A binder for this site on ribosomal RNA large subunit methyltransferase H from Flexistipes has to cover a greasy patch of helix and loop while accommodating the charged side chains around it, both acidic and basic. The starting design, a 93-residue minibinder, meets the site with its first two helices. All structures and binding effects here are predicted rather than measured, and could be mistaken.

Target: MKIRVILVSKFRDKSYENIVNEYIKRISGFGEAELIELPDSKIGSLDNDGTMSERGVEKILKQTENHYLISLDLTGKHFSSENFASWFKERVELHRKLAFLIGPSGGLSKSLTEKSNELISLSKLTFAHKIAAVVLFEQIYRAICINTNHPYHK

Starting binder: GKEITEADKDKILDMFGEMMKLMHQSDGGADVETFDAVLEFFAQLFKAPTKEEMAKVVEEFKANHLGKILEESPASAEEIEAIFERLEALANS

Predicted structure:
């Protein structure tokens, strides 16, 4: 399996980088995982309503090529840890390459939500995108542990 | 020793996973501010160069944040306290 997490942000937050890197190391025993940070300066200007421009959408979609695209959105499907593990296992078995998209604070454009294969939600709470990245990597590792009976999940 | 080992980091990450599970299972009991404080705390633990620095990070977080966390998650309070006891034991090992 190959997992790509795409994070649209202006700056990499060093305080959370250490946690994400520890999970990437643990996931490397089962497959590949990576964090791709796309700062707003590389995506171009946001529209007046704070959503991604069409040029920004194209740059993001280029990073999703040959991947099953899962975008984080508050309207997306909610999961328990056990249901997320079952869902994750099925998608990895079917597609092998998954891309998870965490958009900017202004939200995902309609173009991105429509081009996404699925929308999911990590919580009813609106997380800052850097918190969402940590939570997502933790949930992916927990799903792998559930699916392999690793003691991390209790 | 005085240094934080890779084995110590593995234990810290396991305890982070336990904490995340307890906060998630409390189903919105913890707000975004609490999630951010917990993430920052564990990020500081991973940066600590020594057991002594780890102990300082743990002590400071308990003083500033643990009371609020326990109030927000009363059903998980005993389990959360146990995590902090294990972090202290690791810092003193």

Q: Does mutating the binder's Leu39 to Ile undermine what the starting design already does well?

A: No, it is predicted to build on it, and this becomes the running best. Both side chains reach from helix 2 to the target's Tyr16, Ile131 and Val134. Since the partners are unchanged, isoleucine's branching may simply fit this hydrophobic patch better.

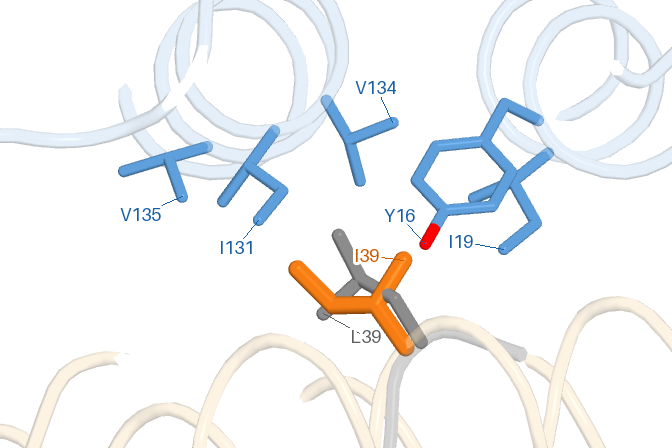
Leu39 to Ile near target Tyr16, Ile131 and Val134, with the old side chain gray, the new one orange and target residues blue. In every panel, a dashed line is a polar contact in that particular model; the text goes by what most predictions agree on, which may be fewer bonds.

Q: Is combining Phe16 to Lys, Val32 to Met and Ile39 to Tyr neutral for binding?

A: No, it is predicted to be highly detrimental. The original residues cover the target's Ile19, Tyr23, Leu125, Ile131 and Val134, whereas the variant cannot be placed reliably. Burying a charge and crowding the patch are plausible causes, but this step cannot separate them.

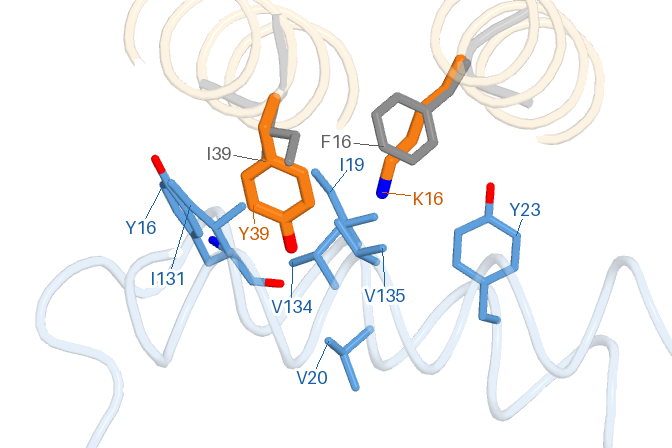
Ile39 to Tyr and Phe16 to Lys, laid onto the earlier pose near target Ile19, Tyr23, Ile131 and Val134.

Q: Will the target be bound less tightly after Glu40 to Ile?

A: No, about equally tightly in the prediction, so Glu40 stays. This helix 2 glutamate lies near the target's like-charged Asp13, while isoleucine only grazes target Tyr16. Removing the apparent repulsion seems to buy little.

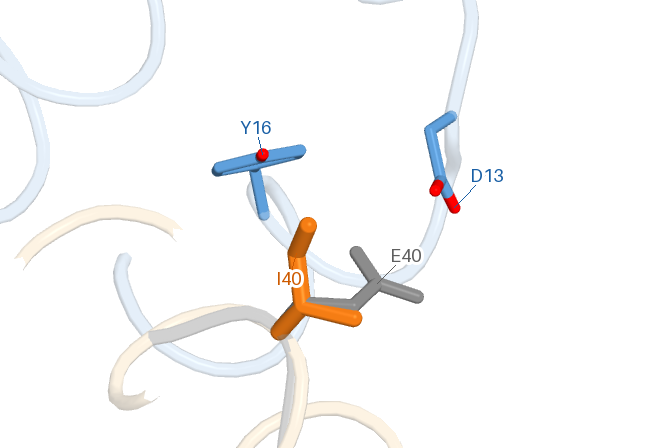
Glu40 to Ile beside target Asp13 and Tyr16.

Q: Do Asp10 to Glu, Phe35 to Gln and Ala43 to Gly together undermine the running best?

A: Yes, severely, by the prediction. On helix 1, Glu10 keeps the salt bridge to target Arg26 but loses aspartate's backbone hydrogen bond with it. Gln35 trades the target's Leu125 and Phe127 for Ile131, and Gly43 scarcely reaches target Ile19. The binder's Met20 also leaves target Glu138. The blame cannot be assigned from this step.

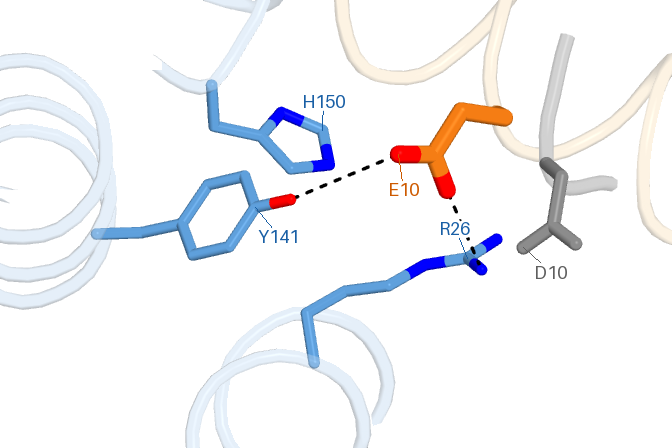
Asp10 to Glu with target Arg26, Tyr141 and His150.

Q: Is His24 to Ala a neutral change as far as binding goes?

A: No, it is computed to be detrimental. This helix 1 histidine only brushes the target's Leu122, Ser123, Val135 and Gln139, but alanine makes no lasting contact, and binder Met20 loses Glu138. Histidine's bulk may support the neighbouring packing.

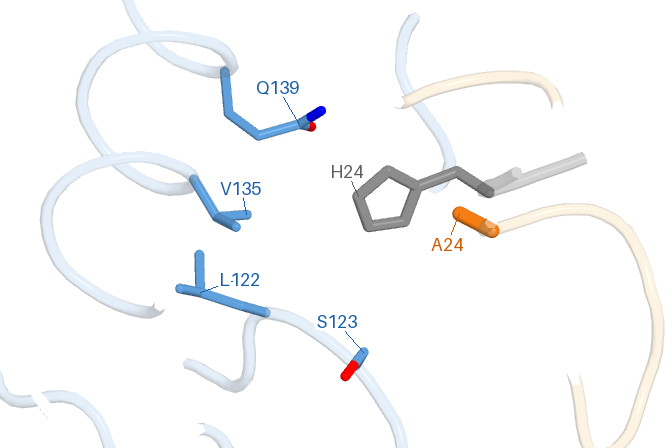
His24 to Ala near target Leu122, Ser123, Val135 and Gln139.

Q: Will the target be bound less tightly after Leu13 to Asp, Asp14 to Ser and Asp31 to Phe?

A: Yes, far less tightly, the prediction says. Leu13's packing against the target's Glu22, Tyr23 and Arg26 disappears, as does Asp14's salt bridge to Arg26. The binder adopts a different pose, its new aspartate bonding to target Tyr16 and Lys130 and its loop residue Phe31 grazing Arg142. The new polar contacts apparently cannot replace the old grip.

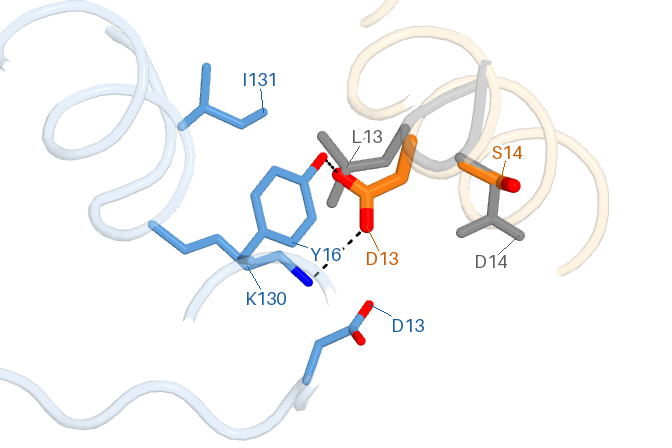
Leu13 to Asp and Asp14 to Ser, with the old binder laid onto the new pose near target Tyr16 and Lys130.

Q: Does Ala43 to Tyr undermine the running best?

A: Yes, it is predicted to. Alanine on helix 2 sits against the target's Ser15 and Ile19, while tyrosine keeps Ser15 but exchanges Ile19 for Tyr16. The ring may be too large to let the helix settle closely.

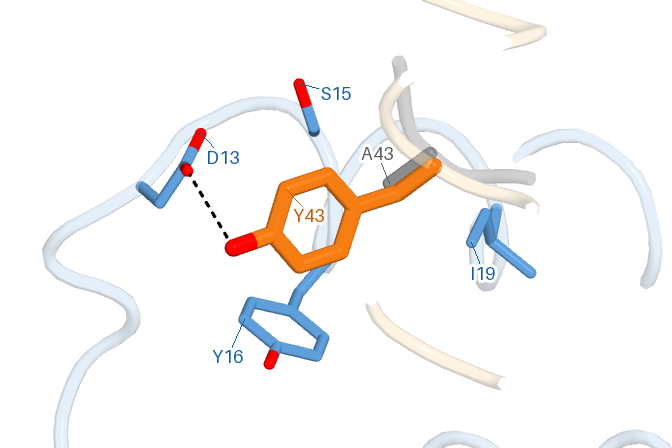
Ala43 to Tyr near target Ser15, Tyr16 and Ile19.

Q: Is Phe16 to Tyr neutral for binding?

A: No, the modelled effect is detrimental. The helix 1 ring keeps the target's Tyr23 and Val134 but gives up Ile19 and meets Glu138, which binder Met20 loses. A hydroxyl is probably awkward in this largely nonpolar space.

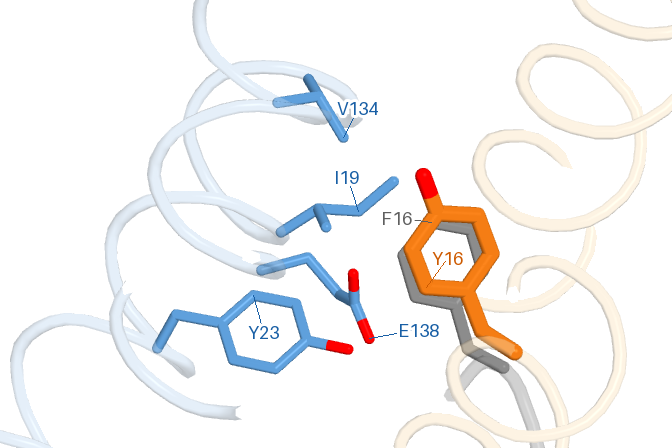
Phe16 to Tyr among target Ile19, Tyr23, Val134 and Glu138.

Q: Will the target be bound less tightly after Ala43 to Gly alone?

A: No, predicted binding is about equal, and Ala43 stays. Without the methyl group, contact with the target's Ser15 and Ile19 becomes faint. Taken with the tyrosine result, this suggests that being small matters more here than the packing does.

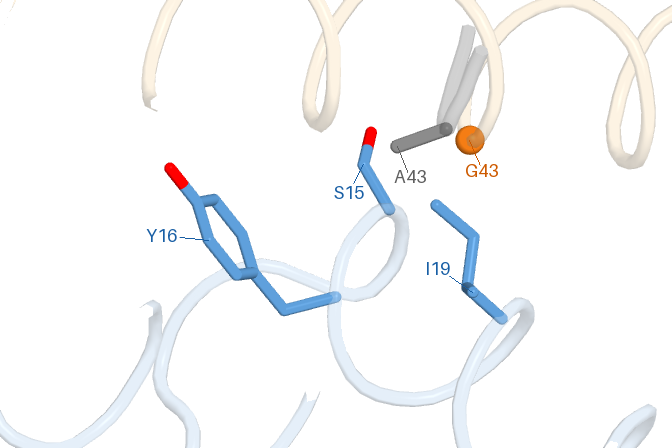
Ala43 to Gly near target Ser15, Tyr16 and Ile19.

Q: Does Phe42 to Met undermine the running best?

A: Yes, and the predicted loss is large. Methionine actually packs against target Ile19, which phenylalanine hardly reaches. However, binder Phe46 loses Ile19 and Met20 loses Glu138. The rigid ring on helix 2 may brace the binder so that other side chains line up.

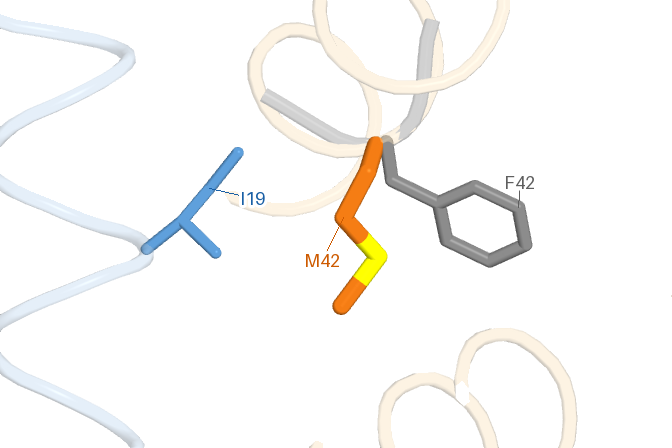
Phe42 to Met beside target Ile19.

Q: Is Glu40 to Asp a neutral change?

A: Yes, roughly neutral in the prediction, so the running best stands. The shorter acid no longer sits close to target Asp13 and just skims Tyr16. With isoleucine also tolerated, this position appears peripheral.

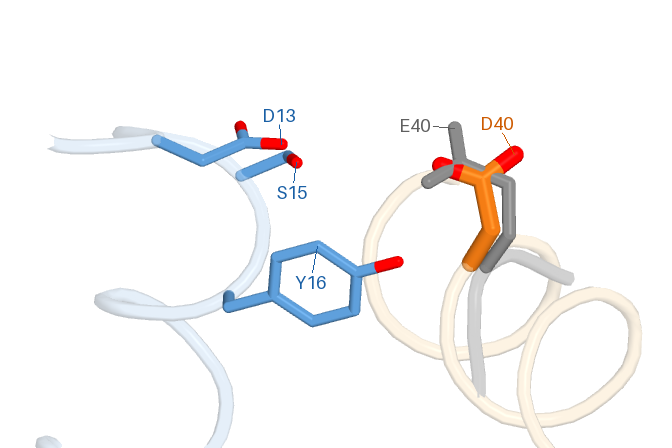
Glu40 to Asp near target Asp13, Ser15 and Tyr16.

Q: Will the target be bound less tightly after Lys9 to Arg, Leu13 to Val and Lys21 to Asp, all on helix 1?

A: Yes, weaker binding is predicted. Arg9, like lysine, makes only glancing contact. Val13 trades target Glu22 for Tyr152, and Asp21 forfeits lysine's hydrogen bonds to the backbone of target His153 and Lys154. Binder Met20 gains Val135, but Asp14's salt bridge to Arg26 goes. The lost polar links may explain the decline, though no mutation is isolated.

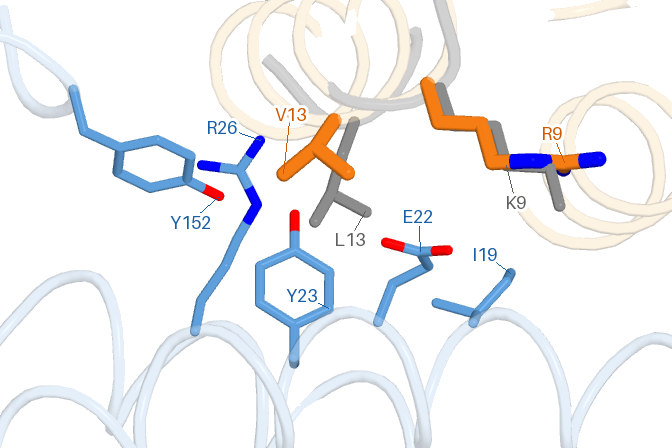
Leu13 to Val and Lys9 to Arg near target Glu22, Tyr23, Arg26 and Tyr152.

Q: Do Lys21 to Arg, Phe35 to Gln and Asp36 to Glu together undermine the running best?

A: No, they are predicted to build on it, and all are carried forward. Arg21 lets go of target His153 but hydrogen-bonds to the backbone of Lys154 and packs against that residue. On helix 2, Gln35 keeps target Phe127 while releasing Leu125. Glu36 swaps a hydrogen bond to target Tyr16 for one to the backbone of Ala128, and adds Phe127 to its contact with Ile131. The binder's Lys9, Leu13 and Val32 gain packing too, although Ala43 loses Ile19.

Longer side chains may reach the target's loops better, but the credit belongs to the set. Since Gln35 is acceptable here and Gly43 was harmless alone, suspicion for their earlier joint loss shifts toward Glu10, without proof.

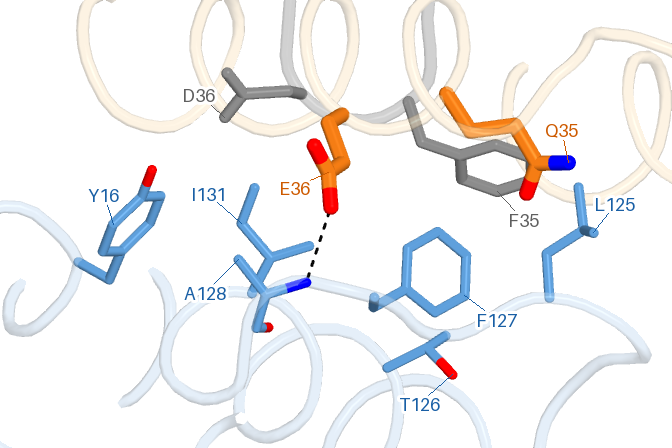
Asp36 to Glu and Phe35 to Gln near target Tyr16, Phe127, Ala128 and Ile131.

Q: Is combining Met23 to Ile, Ala30 to Lys and Gln44 to Lys neutral for binding?

A: No, it is predicted to be detrimental. None of these positions holds a contact with the target before or after. Binder Ile39 regains target Tyr16 while Met20 loses Glu138, suggesting an indirect shift that the contacts do not explain.

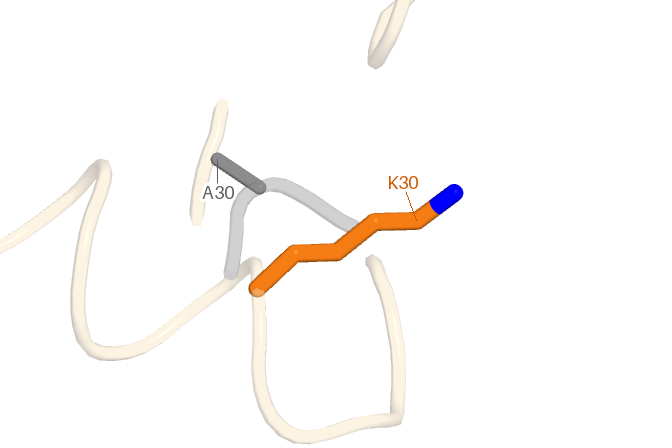
Ala30 to Lys, with the old binder laid onto the new pose and no target residue close enough to draw.

Q: Will the target be bound less tightly after Lys47 to Glu?

A: Yes, less tightly, as computed. Either helix 2 residue rests against target Ser15. Binder Ile39 picks up Tyr16, but Phe46 loses its backbone hydrogen bond with Asn18 and Met20 loses Glu138. A negative charge may be unwelcome near the target's Asp13.

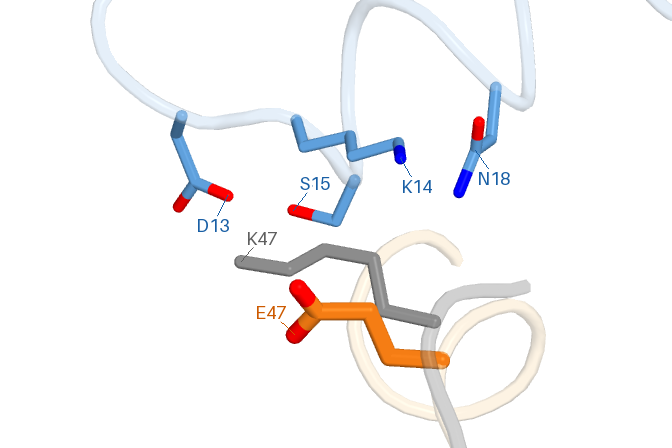
Lys47 to Glu near target Asp13, Lys14, Ser15 and Asn18.

Q: Does Ala30 to Lys alone undermine the running best?

A: No, it is predicted to keep pace, and Ala30 stays. In this binder loop, alanine makes no steady contact and lysine merely grazes target Leu125. The earlier loss therefore probably involves Ile23, Lys44 or the combination.

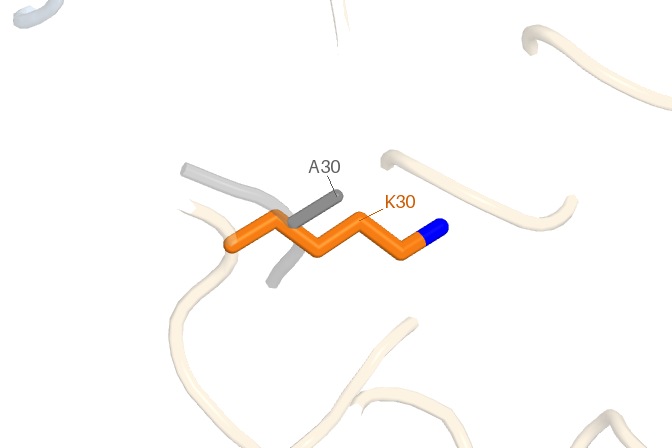
Ala30 to Lys, with no target residue close enough to draw.

The best design overall carries Leu39 to Ile, Lys21 to Arg, Phe35 to Gln and Asp36 to Glu. It is predicted to bind far better than the start, with a confidently modelled interface.

Final binder: GKEITEADKDKILDMFGEMMRLMHQSDGGADVETQEAVIEFFAQLFKAPTKEEMAKVVEEFKANHLGKILEESPASAEEIEAIFERLEALANS

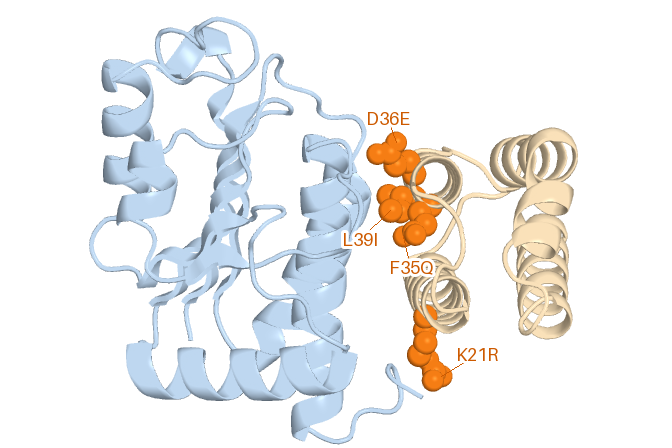
The final complex, with the target pale blue, the binder pale orange and the side chains that differ from the start as orange spheres.

The predictions favor a hydrophobic centre, with the binder's Leu13, Phe16, Val32, Ile39 and Phe46 covering the target's Ile19, Tyr23, Leu125, Phe127, Ile131 and Val134. Position 16 does best with a plain aromatic ring, 39 with isoleucine and 43 with something small. Phe42 and His24 are worth keeping despite their light contacts. So is binder Met20's packing against target Glu138, whose loss repeatedly accompanies weaker predicted binding.

Around that centre, the predictions favor the binder's Asp10 and Asp14 facing target Arg26, Glu6 facing Lys25, and lysine over glutamate at position 47. Arg21, Gln35 and Glu36, as a set, suit the target's loops at Lys154, Phe127 and Ala128. Binder positions 30 and 40 tolerate the changes tried. The things to avoid are charged or polar groups in the centre, bulk at position 43, and the assumption that a residue is free to change because it hardly contacts the target.